Researcher: The target is an anti-sigma factor antagonist from Leptospiraceae, possibly a single domain of it. The site is a mostly helical surface with neighbouring loops, and the binder is a 63-residue miniprotein.

Target sequence: MVIRETSSNQVVVITIEGEVDLYNAKELKDILDDKMRKHQYEIVVNLEKVPFMDSSGIGTLVTAMYKLKKYHGNLKVCSVHGSVAKVFKMTGMESHLEVFDTEEMAVQSLISERNSHSD

Starting binder: PSKKEIIAIIRILLKIEIKLLMEIEDLEEEGKEDSEEAIEKQKIVDKIAKILSKIKRYEVKNN

Folding the sequences together gives this model.
Amino acid sequence: MVIRETSSNQVVVITIEGEVDLYNAKELKDILDDKMRKHQYEIVVNLEKVPFMDSSGIGTLVTAMYKLKKYHGNLKVCSVHGSVAKVFKMTGMESHLEVFDTEEMAVQSLISERNSHSD
Amino acid sequence: PSKKEIIAIIRILLKIEIKLLMEIEDLEEEGKEDSEEAIEKQKIVDKIAKILSKIKRYEVKNN
């Protein structure tokens, strides 16, 4: 599993390449926790290059999202496809995480939420 | 079990797994990541993850 990080307008974009499972989900958790320690509370996870994700990967993303909400942030996902899209649908993941077709849409969604709370 | 029942079981197990993960996070924030409670919850999480992995493979092959 390879993880790349970029940022755009104070939104951190984490791009994952490779499978996410119980053997490497802790690495993902540690990266997300590091962003929270650095006060980076608006995160997009790009799953375009993720061919497989099990419940450990899903649990890591959902728990990180709930932690970010404690800091009035959020975590959103984008570019879910193939096997991962089937798992997301089967598990009812839309009740936990917002999923967007593209990275730009997910980033813009977070920026929109930020602006609605600035009042 | 029916396809609908299998999906319901998957969703229940995932909800339990997420709840346990959040409880483990709370224990870590209290400095209790090495407690018996955190270790036992992690063991249950690992078992649920393995069960869900096996169910997912079965569902895919029978579609």

Modeller: Every structure and outcome here is a computational prediction, and none is a measurement. The binder's first helix runs past target M90, T91, I58, V62 and Y66 toward a group of lysines. Its second helix meets target F52, S55 and V87.

Researcher: The starting design is the current lead. Binder E28, in the first helix, forms a salt bridge with target K29. Can E28→W be expected to out-bind it?

Modeller: No, it is predicted to fall short. Tryptophan gets no reliable placement, and losing the charge pair may be the cost.

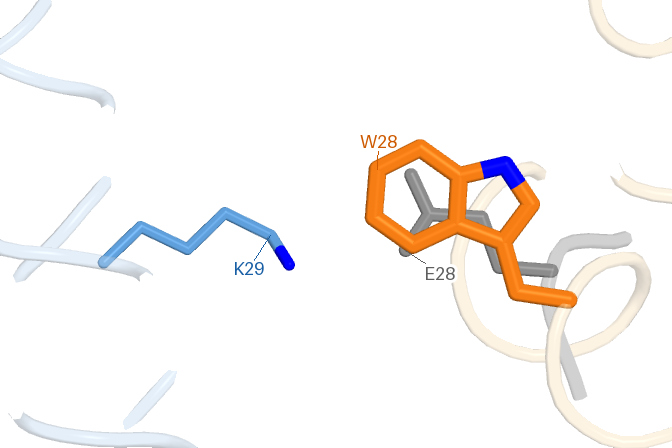
E28→W beside target K29, with the old side chain gray, the new one orange and target residues blue. Throughout, dashed lines are the polar contacts of just the one model drawn; the text goes by what most predictions agree on, which may be fewer bonds.

Researcher: Binder I18 rests on target V62 and H96, while N63, in the tail, has no steady contact. Is I18→H + N63→W likely to hurt?

Modeller: Yes, it likely hurts badly, and the binding geometry becomes uncertain. Polar histidine may suit a greasy patch poorly, though either mutation could be responsible.

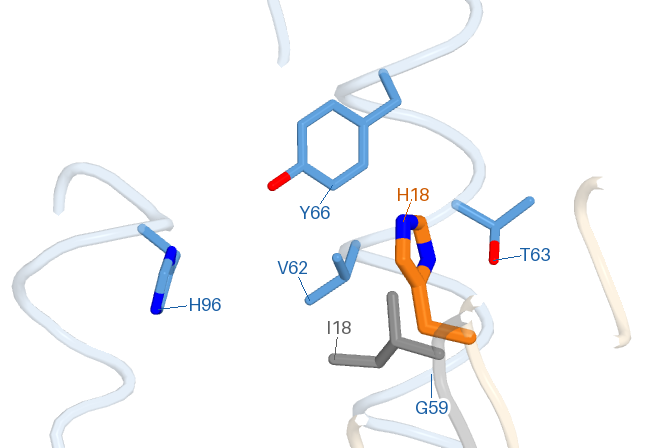
I18→H with target V62, Y66 and H96.

Researcher: First-helix E25 pairs with target K29 and K67 but also lies near the acidic D33. Is E25→A predicted to outperform the current lead?

Modeller: It is, and it becomes the lead. Alanine sits against target Y66 and K67, and binder D26 gains a hydrogen bond to Y66. Relieving repulsion from D33 may outweigh the lost salt bridges.

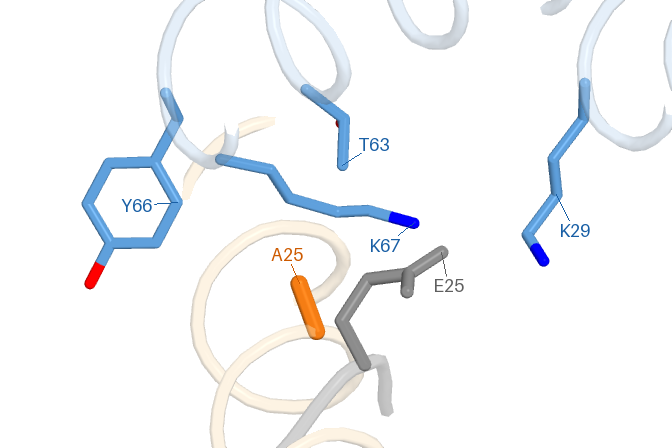
E25→A with target K29, Y66 and K67.

Researcher: First-helix R11 hydrogen-bonds to the backbone of target M90 and leans on T91. Is predicted binding preserved with R11→E?

Modeller: No, it is greatly reduced, with no dependable bound arrangement. Glutamate cannot donate a hydrogen bond to a backbone carbonyl as arginine can, which probably matters.

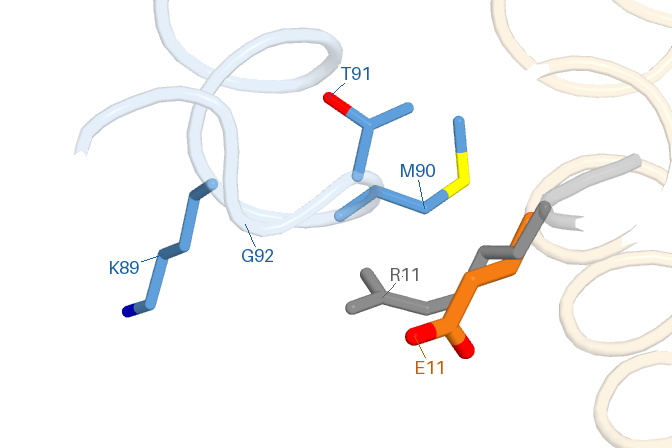
R11→E with target K89, M90 and T91.

Researcher: Binder E28 now bridges to target K29 and K67, with D33 nearby. Is E28→D modelled as stronger or weaker?

Modeller: Much weaker. Aspartate only grazes K67. It keeps the charge but is one carbon shorter, so reach seems to count too.

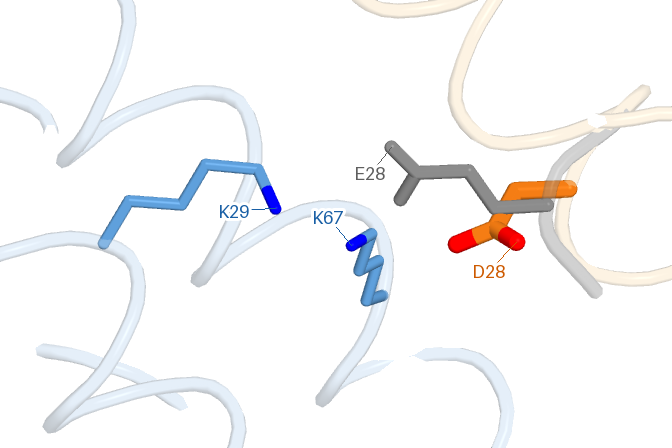
E28→D with target K29 and K67.

Researcher: Binder R11 still holds target M90 and T91, and second-helix Y58 makes no lasting contact. Does R11→L + Y58→V make the modelled binder less effective?

Modeller: Yes, far less, and its position on the target is unclear. Leucine cannot make arginine's hydrogen bond either, but Y58→V may contribute.

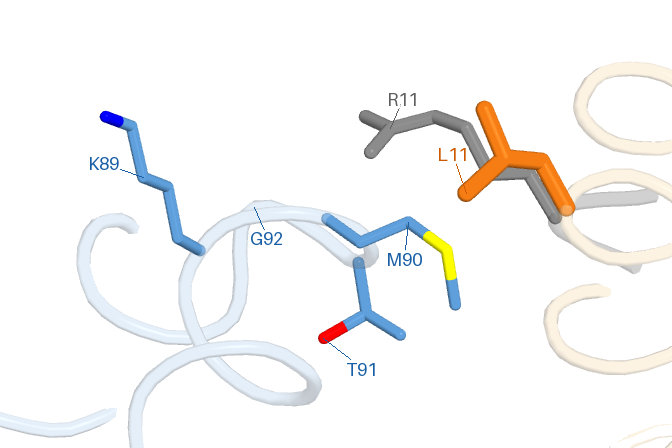
R11→L with target K89, M90 and T91.

Researcher: First-helix L14 touches target S55 and T91. Can L14→N beat the current lead?

Modeller: No, its predicted binding is weaker. Asparagine keeps T91 but loses S55. A small polar group probably fills this largely nonpolar hollow poorly.

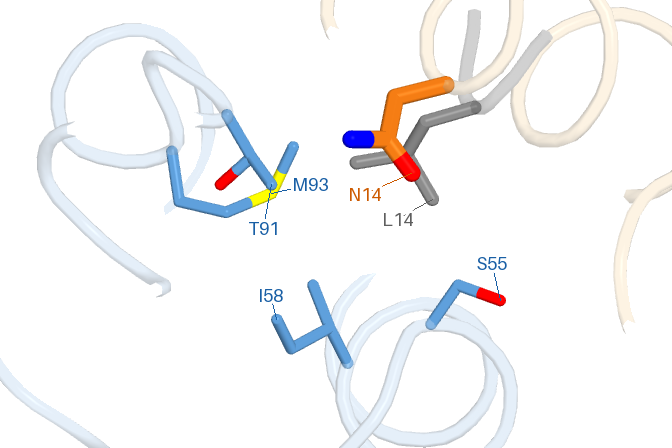
L14→N with target S55, I58, T91 and M93.

Researcher: With binder L14 still on target S55 and T91, and second-helix K56 against target F52, is L14→M + K56→D likely to do harm?

Modeller: No, it should help greatly, and both mutations are carried forward. Methionine adds target I58 and M93 to leucine's contacts. Aspartate hydrogen-bonds to target S55, including its backbone, and touches D54 and V87. Fuller packing and a new polar anchor are both plausible reasons, and their shares cannot be separated.

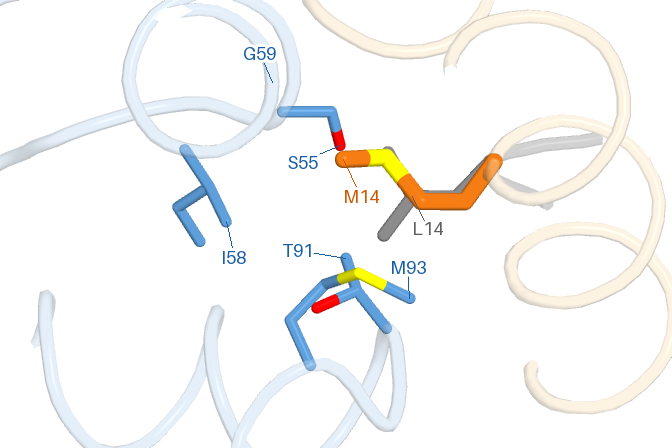
L14→M with target S55, I58, T91 and M93.

Researcher: First-helix M22 lies on target Y66. Second-helix S53 touches target L22 and hydrogen-bonds to D54. Is it fair to expect M22→F + S53→N to outperform the lead?

Modeller: Yes, it is predicted to, and it takes over. Phenylalanine spreads across target V62, T63 and Y66, while asparagine keeps serine's partners. The broad ring is a plausible explanation, but neither mutation appears alone.

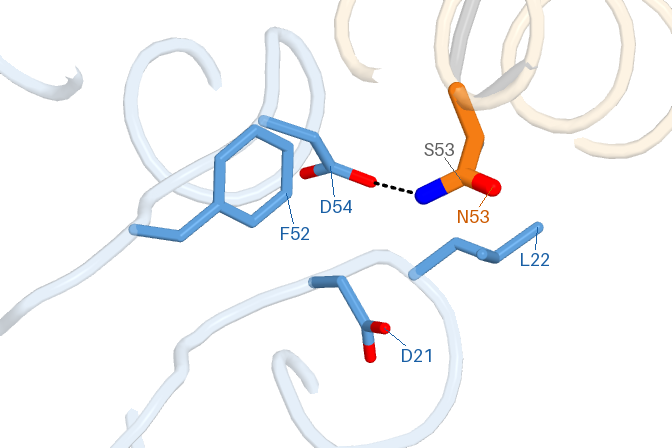
S53→N with target L22, F52 and D54.

Researcher: Second-helix K50 rests against target L22. Does K50→I preserve binding?

Modeller: Yes, predicted binding is essentially preserved, and the lead stays. Isoleucine touches the same leucine, perhaps standing in for lysine's hydrocarbon stem.

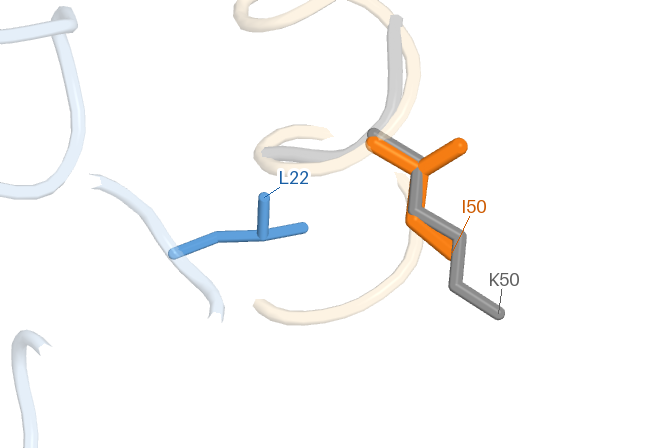
K50→I beside target L22.

Researcher: First-helix L21 lies over target G59, and binder K50 is still on target L22. Is L21→M + K50→I stronger or weaker?

Modeller: Neither, it is modelled about on par, so the lead is unchanged. Methionine also reaches target T63, isoleucine keeps L22, and binder E17 gains a hydrogen bond to target S56. The extra contacts bring no clear benefit.

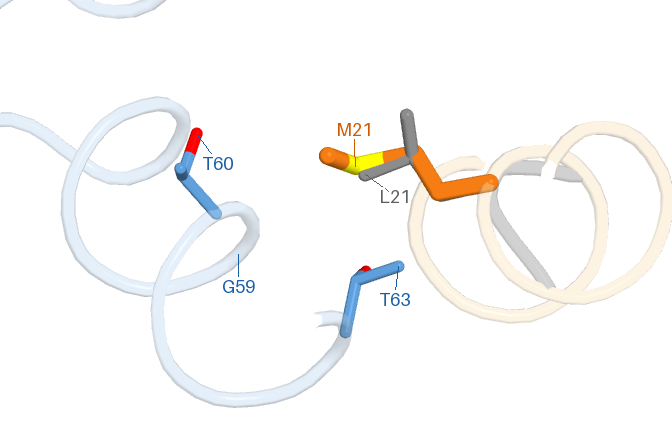
L21→M with target G59, T60 and T63.

Researcher: First-helix I10 sits on target M90 and T91. Does I10→V make the binder less effective?

Modeller: No, it is predicted to be about equally effective, and is not adopted. Valine keeps both contacts, so the extra carbon seems dispensable.

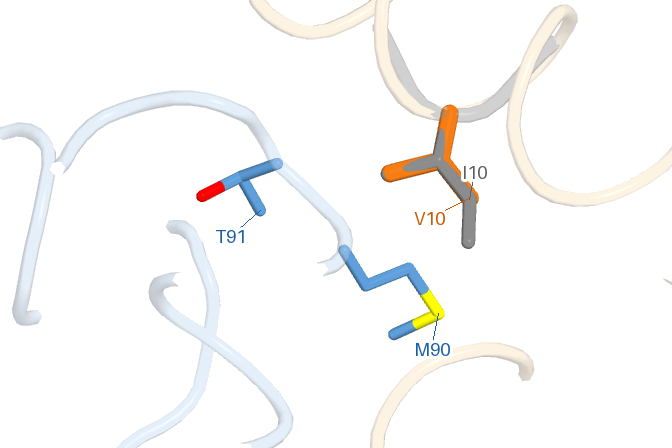
I10→V with target M90 and T91.

Researcher: Second-helix E59 also touches target M90. Can E59→M out-bind the current lead?

Modeller: No, the prediction is a tie, and E59 stays. Methionine meets the same residue, suggesting that this contact needs no negative charge.

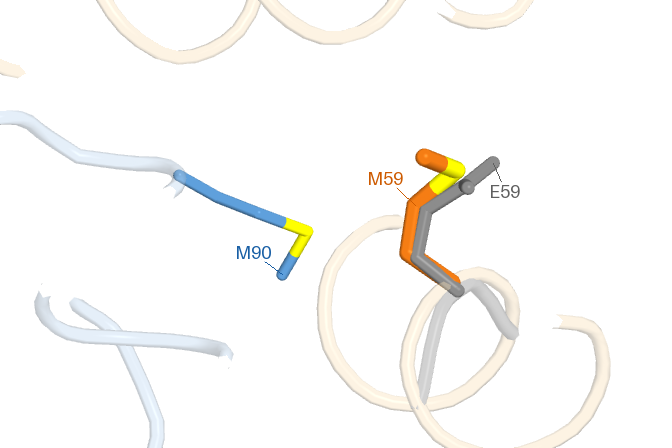
E59→M beside target M90.

Researcher: Binder M14 contacts target S55, I58, T91 and M93. Second-helix R57 forms salt bridges with target E19 and D21 and lies against F52. Is M14→F + R57→N likely to weaken the interaction?

Modeller: Yes, the predicted loss is large. Phenylalanine misses M93, asparagine holds no steady contact, and binder A49 and N53 come away from target L22. The lost salt bridges may have secured the second helix, though the rigid ring could also fit poorly.

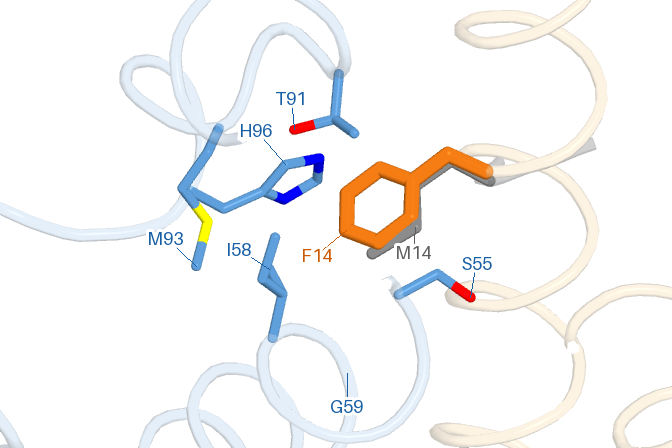
M14→F with target S55, I58, T91 and M93.

Researcher: Binder F22 covers target V62, T63 and Y66, and binder E59 touches target M90. Would F22→L + E59→R be expected to outperform the lead?

Modeller: No, it underperforms by a wide margin in the prediction. Leucine loses V62, and binder D26 loses its hold on target Y66, while arginine still touches M90. That points toward the missing ring, without clearing the charge reversal.

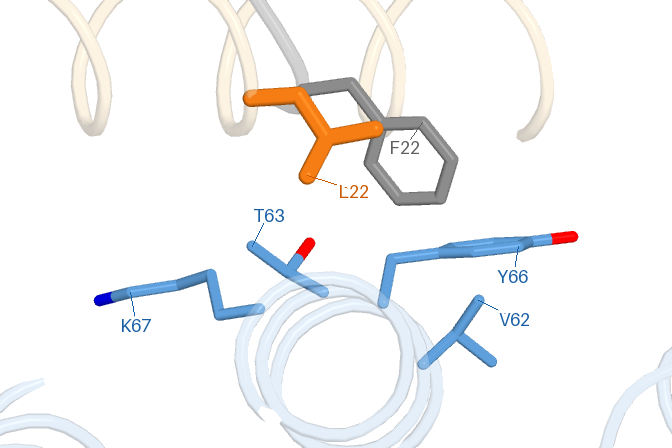
F22→L with target V62, T63 and Y66.

Researcher: First-helix E29 pairs with target K70, and second-helix A49 touches target L22. Is binding preserved with E29→D + A49→V?

Modeller: No, it is predicted to drop. Aspartate keeps the salt bridge and valine adds target S56, but binder M14, I18 and L52 lose target M93, G59 and S55 respectively. Valine's bulk may shift the binder, although the shorter acid could matter too.

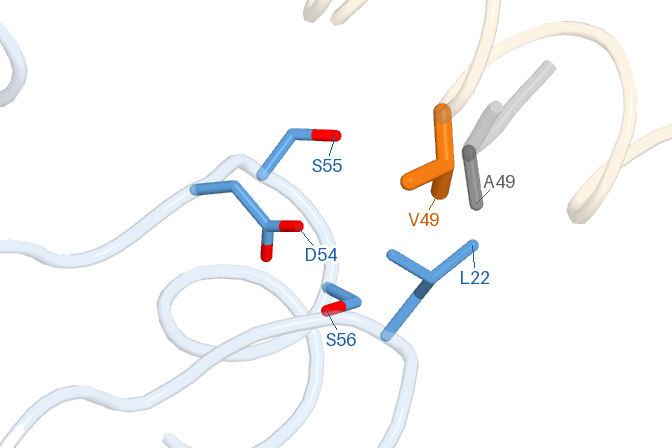
A49→V with target L22, D54, S55 and S56.

Researcher: Which design is best overall?

Modeller: The one carrying E25→A, L14→M + K56→D and M22→F + S53→N. It is predicted to bind far better than the start, with a confidently modelled interface.

Final binder: PSKKEIIAIIRILMKIEIKLLFEIADLEEEGKEDSEEAIEKQKIVDKIAKILNKIDRYEVKNN

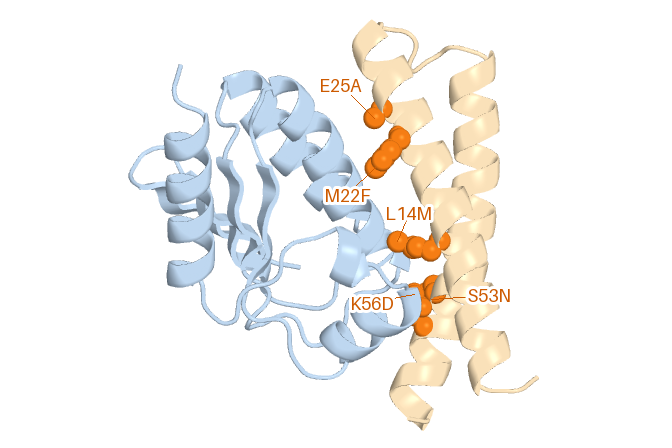
The whole final complex, with the target pale blue, the binder pale orange and side chains that differ from the start as orange spheres.

Researcher: What does this target want from a binder?

Modeller: The predictions favor a nonpolar stripe along the first helix: flexible methionine at 14 for target I58 and M93, isoleucine at 18 for V62, and an aromatic ring at 22 against Y66. At one end, binder R11 holds the backbone of target K89 and M90. At the other, they favor small alanine at 25 and glutamate's full reach from 28 to target K29.

On the second helix, they favor D56 hydrogen-bonding to target S55, and R57 facing target E19 and D21. Support for binder I18, F22, D56 and R57, and for methionine over leucine at 14, comes from paired mutations, so it is less certain. Binder positions 10, 21, 50 and 59 tolerate the nonpolar replacements seen here without gain. The predictions argue against replacing R11, shortening or removing the acid at 28, keeping glutamate at 25 near target D33, and putting polar side chains into the nonpolar stripe.